A binder for this site on the acyl carrier protein from Hyphomicrobiales faces mixed chemistry. The largely helical surface places phenylalanines and valines among glutamates and arginines, so covering its nonpolar side chains means also accommodating charges that need water or a polar partner.

Target sequence: MNVREAVEDAMRQVFPSFTGPVPNELSAADVPGWDSFAHVRLMFEIESRLGCEIDVTQTYEFQDVGELMTHLAGLKHG

Starting nanobody (VHH): QVQLVESGGGLVQAGGSLRLSCAASGFTSGILRVAWYRQAPGKEREWVAAITFIDDTPRYADSVKGRFTISRDNAKNTVYLQMNSLKPEDTAVYYCNVAVMIAERVVARYWGQGTQVTVSA

Co-folded model of the target and the binder:
């Protein structure tokens, strides 16, 4: 499963009422219910789909999904 | 004092079963997820299974789906990995990893020392 597929699939799992597209510039402010706990749930669903450990604390600093996906792509190569 | 103690490893013939335990103590609050990882000699550590405590949702790596089951016992603060239909390629040191919310937007990870699982052909 590639990074974009993992992120999109995890978002549908965590935010079932969110049906819109997931462009790179999408941020937590754009998605109702994306609070601190939902963010943790999202990272864990991504972690399970990619099979790698994610530094969840670091991911709070990303401004949008594009930055998140760039970071995650680096983890898959490592 | 946070402590993680894995147990239940051992030597088993292919096709056999083992049940691993991860006993967590000293956690006053904030456990978010318990995951099992494994590392075979000369290989990178790989994720095996996890359970997220918010909704008790289990997740599994494709290589173990249908053979391994993760569960938890809240009364004992313990997570189990039931491993059935074991194969030689499951041979590894298995590590418990606990994710904990220790402050707002701060998630810490704790690792156990590991338990050896050896599956003979």
């Amino acid at each position: 499963m590639n990074v974009r597929e993992a992120v999109e699939d995890a978002m549908r799992q965590v935010f079932p009422s969110f049906t819109g597209p997931v462009p790179n510039e999408l941020s937590a402010a754009d998605v109702p219910g994306w609070d601190s706990f939902a963010h943790v749930r999202l990272m864990f669903e991504i972690e399970s789909r990619l099979g790698c450990e994610i530094d969840v604390t670091q991911t709070y600093e990303f401004q949008d999904v594009g930055e998140l996906m760039t970071h995650l792509a680096g983890l898959k190569h490592g | 004092q946070v402590q993680l103690v894995e147990s239940g490893g051992g030597l088993v013939q292919a096709g056999g079963s083992l049940r691993l335990s991860c006993a967590a103590s000293g956690f006053t609050s904030g456990i978010l997820r318990v995951a099992w990882y494994r590392q075979a000699p000369g290989k990178e550590r790989e994720w095996v299974a996890a359970i997220t405590f918010i909704d008790d949702t289990p997740r599994y790596a494709d290589s173990v789906k249908g053979r391994f089951t993760i569960s938890r016992d809240n009364a004992k603060n313990t997570v189990y990995l039931q491993m059935n239909s074991l194969k030689p390629e499951d041979t590894a040191v298995y590590y418990c990893n606990v994710a904990v919310m220790i402050a707002e937007r701060v998630v810490a990870r704790y690792w156990g020392q590991g338990t050896q699982v050896t599956v003979s052909a």

All structures and binding outcomes here are computed, not measured. Residues are numbered sequentially along each chain, without an antibody numbering scheme.

At the start, the binder's Leu32, Arg33 and Ala99 gather around target Phe44. Its Arg33, Asp55, Arg59 and Arg109 form salt bridges, and framework residues join the three CDR loops at the interface. Each step mutates the best design so far, called the reference, and is compared with it.

## Step 1: I54D

Against the target, the I54D variant is predicted to perform worse than the reference. In CDR2, Ile54 rests against target Arg41, and aspartate replaces that packing with a salt bridge. A charge pair must repay the cost of shedding water, and nonpolar contact seems worth more here. Ile54 stays.

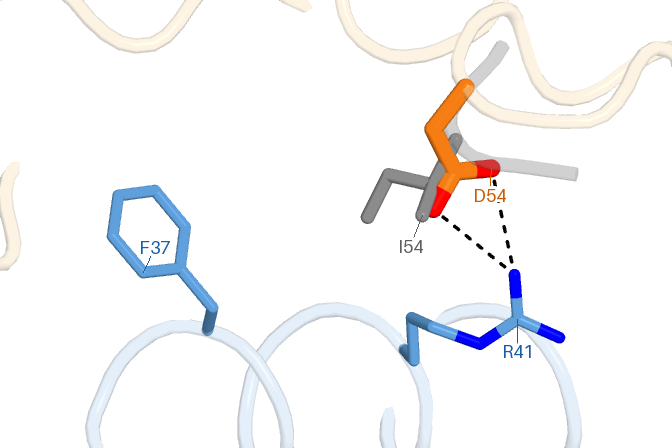
I54D, with the old side chain in gray, the new one in orange, and target Phe37 and Arg41 in blue. The close-ups each come from a single predicted structure, whose polar contacts are dashed; a bond that most other predictions lack is treated as absent in the text.

## Step 2: M101W and R109K

Think of M101W with R109K as a predicted upgrade to binding. In CDR3, Met101 only grazes target Phe37 and Val40, whereas the broad tryptophan ring lies against both and against Ser36. Lys109 keeps the arginine's salt bridge to target Glu53 and meets target Asp55, but gives up the bonds to target Glu47 and the target's Ile54 backbone.

Fuller nonpolar coverage is a plausible cause, though neither mutation is tested alone. Both enter the reference.

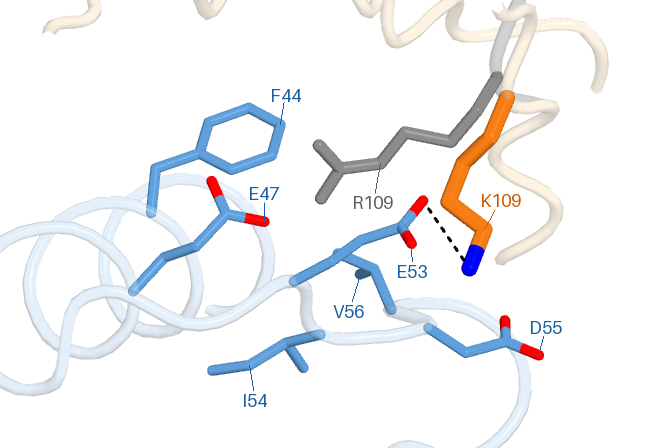
R109K with target Phe44, Glu47, Glu53, Ile54, Asp55 and Val56.

## Step 3: R33Y

If we introduce R33Y, we see tighter predicted binding. Arg33 in CDR1 contacts target Phe44 and pairs with Glu47. Tyrosine packs against target Val40, Phe44 and Glu47, and hydrogen-bonds to that glutamate. Binder Ala50 and Thr52 also take over from Leu32 and Ala99 against target Phe44. The ring probably fits this partly nonpolar patch better, and Tyr33 is carried forward.

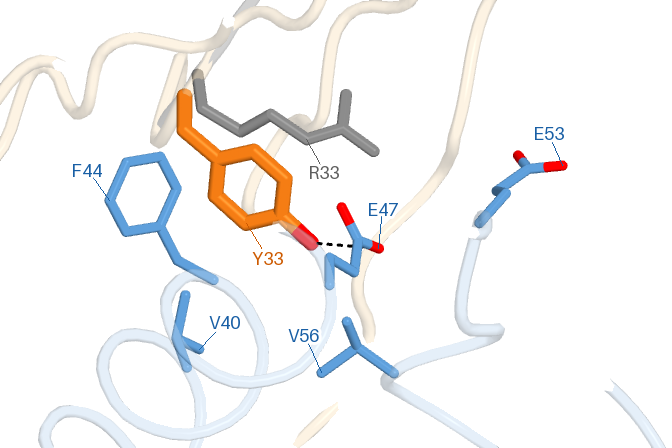
R33Y with target Val40, Phe44, Glu47, Glu53 and Val56.

## Step 4: R105Y

R105Y: a far worse binder, by prediction. Arg105 in CDR3 lies along target Tyr60 and hydrogen-bonds to its backbone. Tyrosine instead sits against target Ser36, which loses its hydrogen bond with binder Glu104. Releasing the hold on Tyr60 may account for the drop. The reference keeps Arg105.

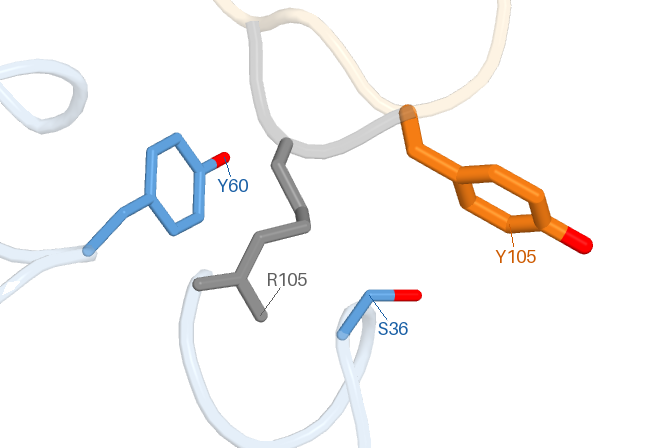
R105Y with target Ser36 and Tyr60.

## Step 5: I51L and E104Y

The computed effect of I51L with E104Y on binding is neutral. Position 51 in CDR2 only brushes target Phe44 with either side chain. In CDR3, Tyr104 loses the glutamate's hydrogen bond to target Ser36, while binder Arg105 switches its own from the target's Tyr60 backbone to Ser36, perhaps compensating. Neither mutation is kept.

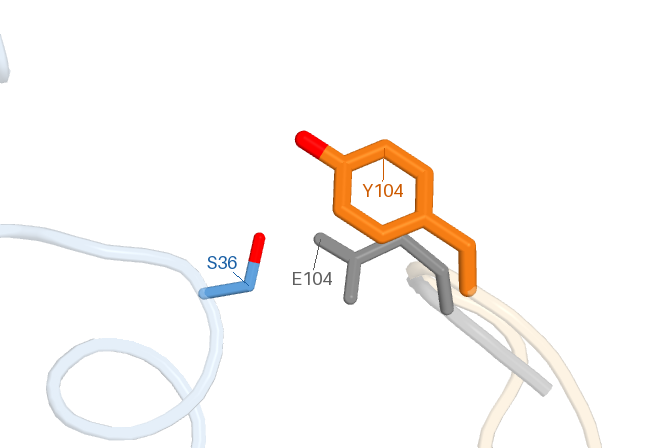
E104Y beside target Ser36.

## Step 6: I54F

Against the target, the I54F variant is predicted to outperform the reference. Both side chains at this CDR2 position lie against target Phe37 and Arg41, so no new partner explains the gain. A flat ring may simply offer more surface to a neighboring ring and to arginine's planar charged group. Phe54 joins the reference.

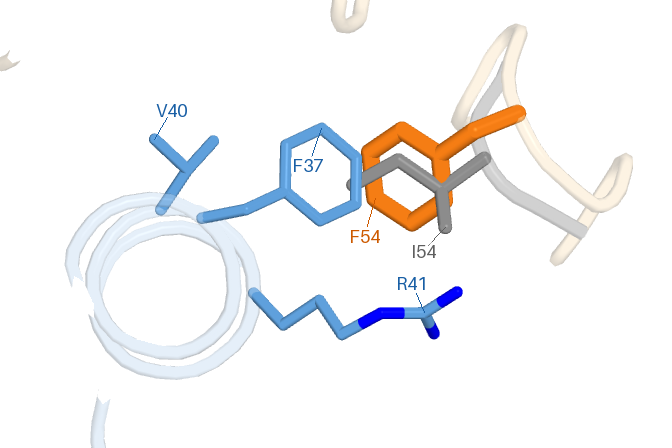
I54F with target Phe37, Val40 and Arg41.

## Step 7: Y33L

Think of Y33L as a large downgrade to predicted binding. Tyr33 spans target Val40, Phe44 and Glu47, but the leucine variant cannot be placed reliably, leaving its contacts unknown. Hydrophobicity alone seems insufficient, perhaps because leucine lacks a ring's reach and flat face. Tyr33 stays.

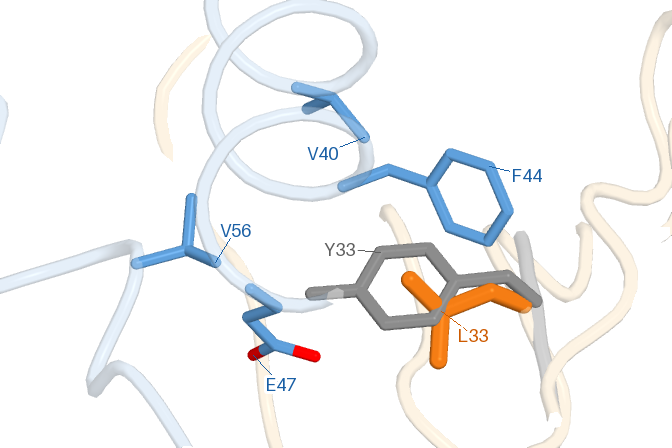
Y33L laid onto the reference pose, with target Val40, Phe44, Glu47 and Val56.

## Step 8: F54S

If we introduce F54S, we see much looser modelled binding. The ring that covers target Phe37 and Arg41 is gone, and no dependable arrangement of the complex emerges. Together with the aspartate result, this suggests that small polar side chains suit binder position 54 poorly. Phe54 stays.

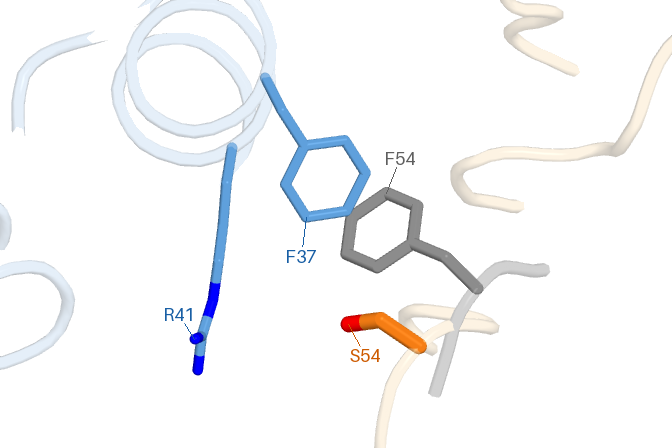
F54S with target Phe37 and Arg41.

## Step 9: A50L and F54Y

A50L with F54Y: a far worse binder in the computation. In the reference's CDR2, Ala50 touches target Phe44 and Phe54 covers target Phe37 and Arg41. The variant's placement is uncertain. Leucine might crowd a space sized for alanine, or the added hydroxyl might lack a partner, but the two effects cannot be separated. Both mutations are dropped.

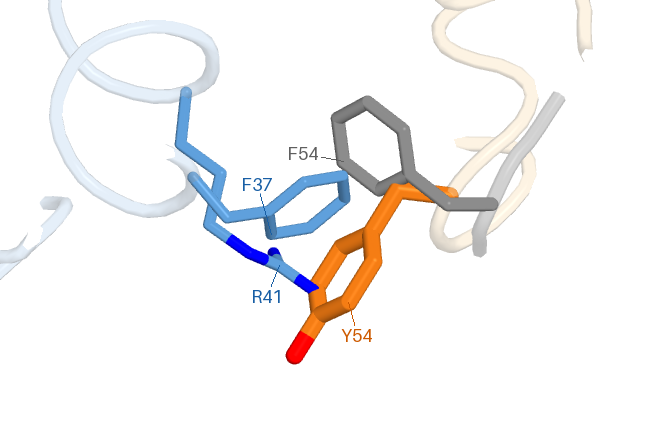
F54Y laid onto the reference pose, with target Phe37 and Arg41.

## Step 10: R105S

The predicted effect of R105S on binding is strongly negative. Ser105 hydrogen-bonds to target Ser36 and, through backbone, to Tyr60, but the arginine's packing against Tyr60 disappears. So does the backbone hydrogen bond from binder Val107 to target Thr57. As with tyrosine, the lost packing may matter more than the new contacts. Arg105 is retained.

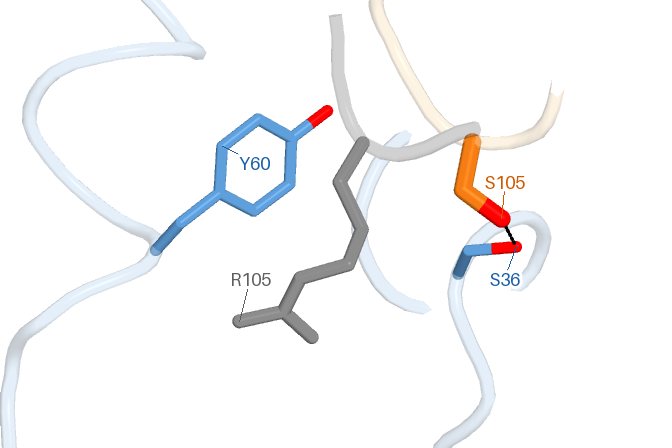
R105S with target Ser36 and Tyr60.

## Step 11: R59F

Against the target, the R59F variant is expected to perform far worse than the reference. Arg59 in CDR2 lies against target Phe44 and Ser48 and pairs with Glu45, although it sits near the target's like-charged Arg49. The variant yields no trustworthy structure. Phenylalanine cannot form the salt bridge, which may outweigh any relief from repulsion. Arg59 stays.

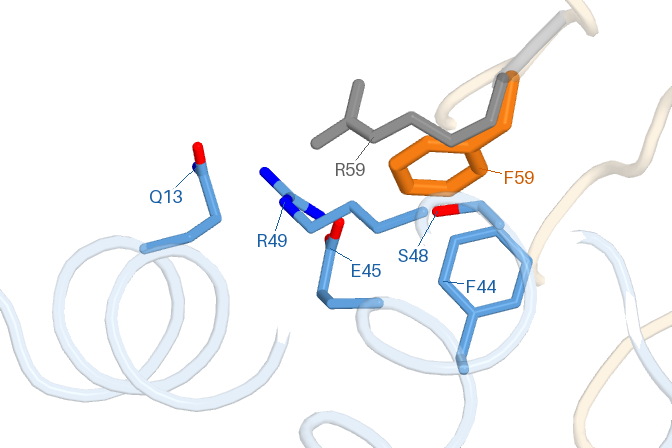
R59F laid onto the reference pose, with target Gln13, Phe44, Glu45, Ser48 and Arg49.

## Step 12: F54L and R59P

Think of F54L with R59P as a steep downgrade to modelled binding. The pair removes both the ring against target Phe37 and Arg41 and the charge facing target Glu45, and proline may also distort the binder's backbone. With two changes and no reliable geometry, the cause remains open. Neither is carried forward.

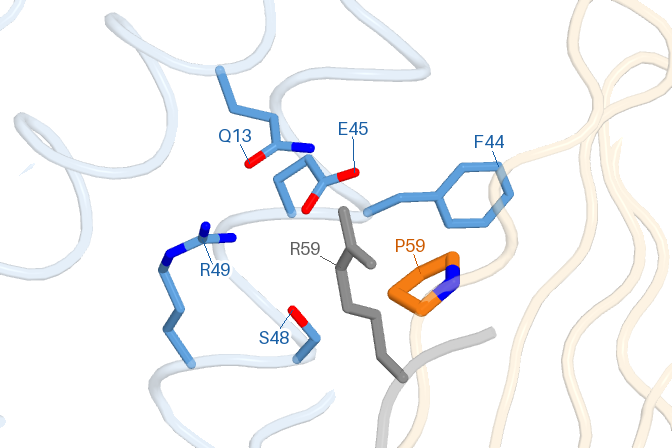
R59P with target Gln13, Phe44, Glu45, Ser48 and Arg49.

## Step 13: T52V

If we introduce T52V, we see looser predicted binding. Swapping a hydroxyl for a methyl preserves this CDR2 residue's contact with target Phe44. Elsewhere, binder Arg59 comes near target Arg41, and target Glu53 trades a hydrogen bond with binder Asn97 for a salt bridge with Lys109. Repulsion between the arginines may contribute, but the direct contact explains little. Thr52 stays.

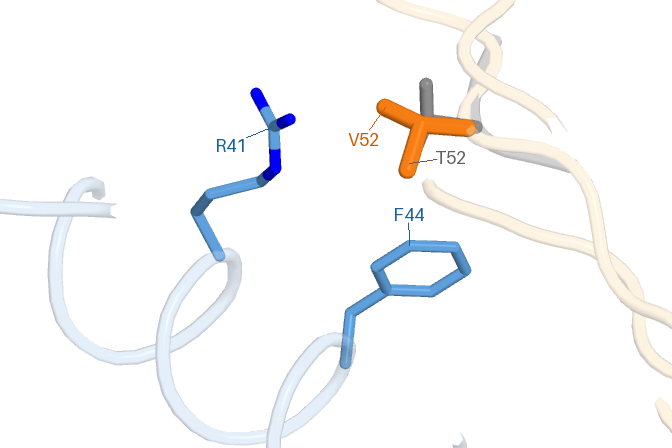
T52V with target Arg41 and Phe44.

## Step 14: Y33K and D55Y

Y33K with D55Y: a much weaker binder, as modelled. Lys33 still touches target Phe44 and forms a salt bridge with Glu47, but loses Val40. In CDR2, Tyr55 exchanges the aspartate's salt bridge to target Arg41 for a hydrogen bond and reaches target Gln13, Val14 and Glu45. Losing the ring at 33 fits earlier results, though either mutation could be responsible. Both are discarded.

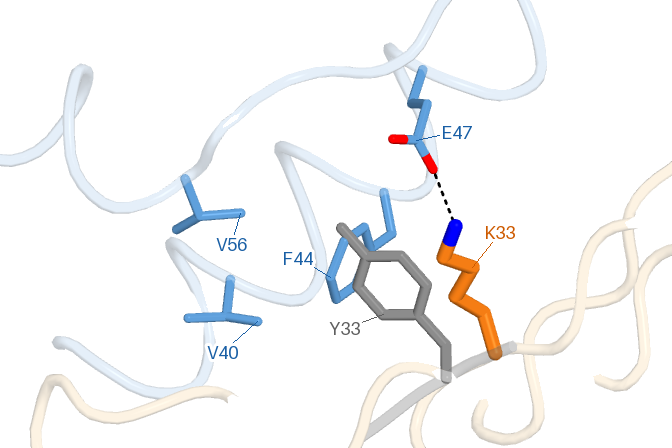
Y33K with target Val40, Phe44, Glu47 and Val56.

## Step 15: Y33W

The expected effect of Y33W on binding is neutral. Tryptophan preserves the packing against target Val40 and Phe44 and the hydrogen bond to Glu47, and extends to Val56. Binder Asp55 meanwhile loses its salt bridge to target Arg41. A larger ring appears to fit without net benefit, so Tyr33 remains.

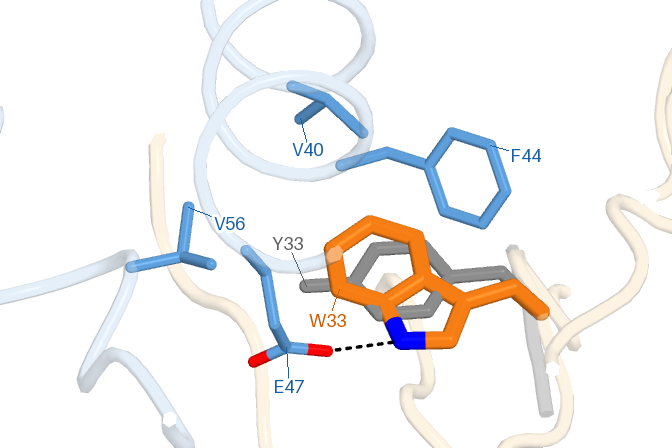
Y33W with target Val40, Phe44, Glu47 and Val56.

## Step 16: Y33F

Against the target, the Y33F variant is predicted to perform on par with the reference. Phenylalanine lies against target Val40, Phe44 and Glu47 as tyrosine does, but cannot hydrogen-bond to the glutamate. This comparison isolates the hydroxyl and suggests that the ring does most of the work. The reference is unchanged.

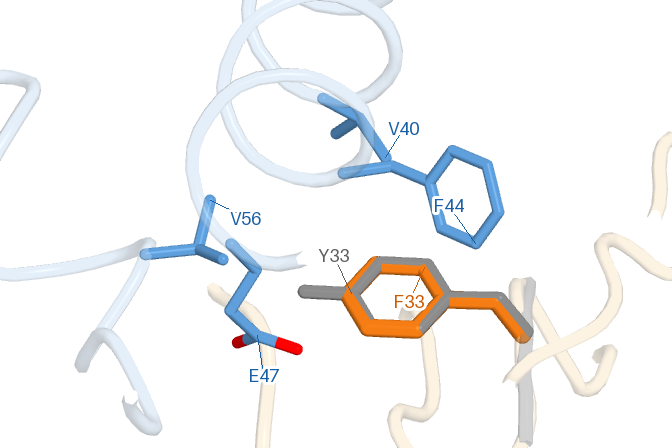
Y33F with target Val40, Phe44, Glu47 and Val56.

## Step 17: Y33G

Think of Y33G as a major downgrade to computed binding. Glycine has no side chain to cover target Val40, Phe44 and Glu47, and the variant finds no convincing position on the target. An unfilled space, possibly with a more flexible CDR1, is a likely reason. Tyr33 is kept.

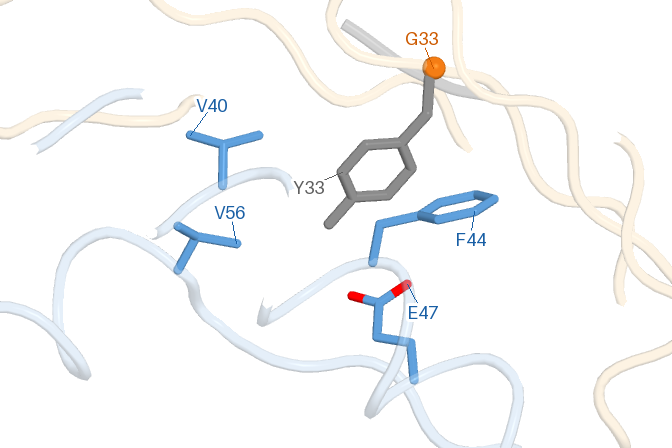
Y33G laid onto the reference pose, with target Val40, Phe44, Glu47 and Val56.

## Step 18: T57V

If we introduce T57V, we see steady predicted binding. Binder position 57, in CDR2, only skims target Phe44 and Glu45 as either threonine or valine. The same substitution is costly at position 52, so the tolerance here probably reflects a more peripheral location. The mutation is not adopted.

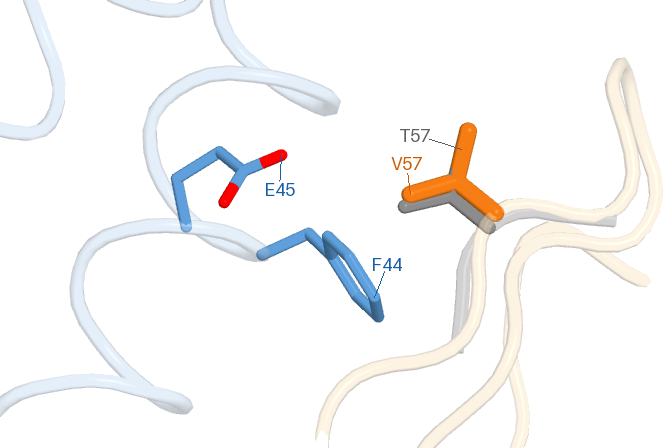
T57V with target Phe44 and Glu45.

## Step 19: I51V

I51V: a far worse binder, by prediction. Ile51 hardly reaches target Phe44, and valine makes no consistent target contact, so direct interactions do not explain the drop. However, binder Leu32 and Tyr33 both lose target Val40, and binder Asp55 approaches the like-charged target Glu45. Position 51 may support CDR2 from within, needing bulk that leucine retains in step 5 and valine lacks. Ile51 stays.

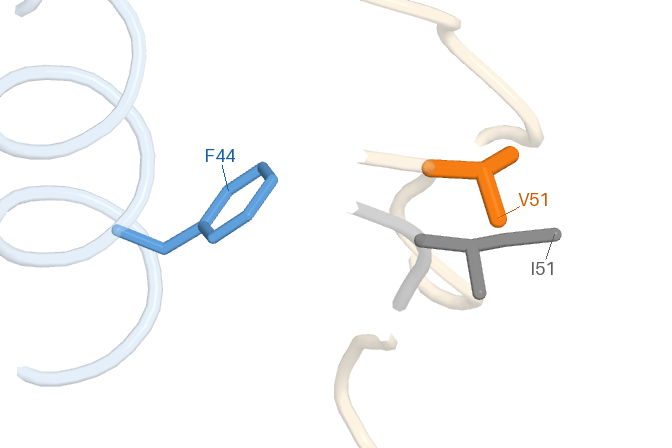
I51V beside target Phe44.

## The resulting design

The overall best is the reference set in step 6, carrying R33Y, I54F, M101W and R109K. It is predicted to bind far better than the starting nanobody, and its interface is modelled with confidence.

Final sequence: QVQLVESGGGLVQAGGSLRLSCAASGFTSGILYVAWYRQAPGKEREWVAAITFFDDTPRYADSVKGRFTISRDNAKNTVYLQMNSLKPEDTAVYYCNVAVWIAERVVAKYWGQGTQVTVSA

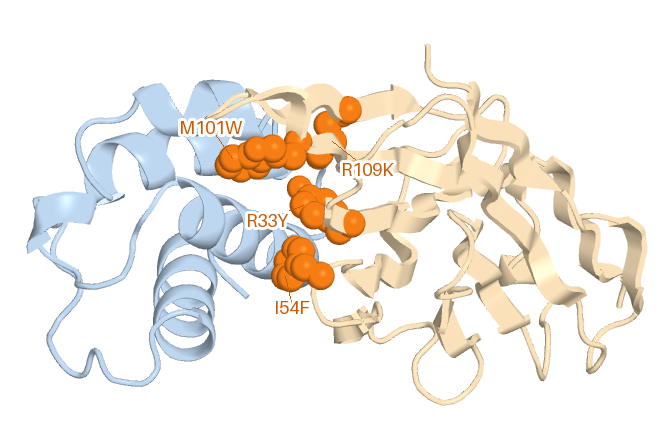
The whole final complex, with the target in pale blue, the binder in pale orange and side chains that differ from the start as orange spheres.

## What this target wants

The predictions favor aromatic rings over the target's Phe37, Val40 and Phe44. At binder position 33, tyrosine, phenylalanine and tryptophan serve about equally. At 54, phenylalanine is the best of those tried against target Phe37 and Arg41. Trp101 extends the coverage, although its benefit is seen only together with Lys109.

Around these rings, the predictions favor keeping binder Arg59 against target Glu45 and binder Arg105 against target Tyr60, where each long side chain both packs and makes a polar bond. Binder Thr52 and Ile51 are each preferred to valine. The modelled interface also pairs binder Asp55 with target Arg41, binder Lys109 with target Glu47, and framework Tyr37, Arg45 and Trp111 with target Glu53, though these contacts are not tested individually.

The predictions disfavor the nonaromatic residues tried at binder position 33, small polar ones at 54, the tested replacements for Arg59 and Arg105, and shortening Ile51. They also argue against trading close packing for a salt bridge merely because an opposite charge lies nearby.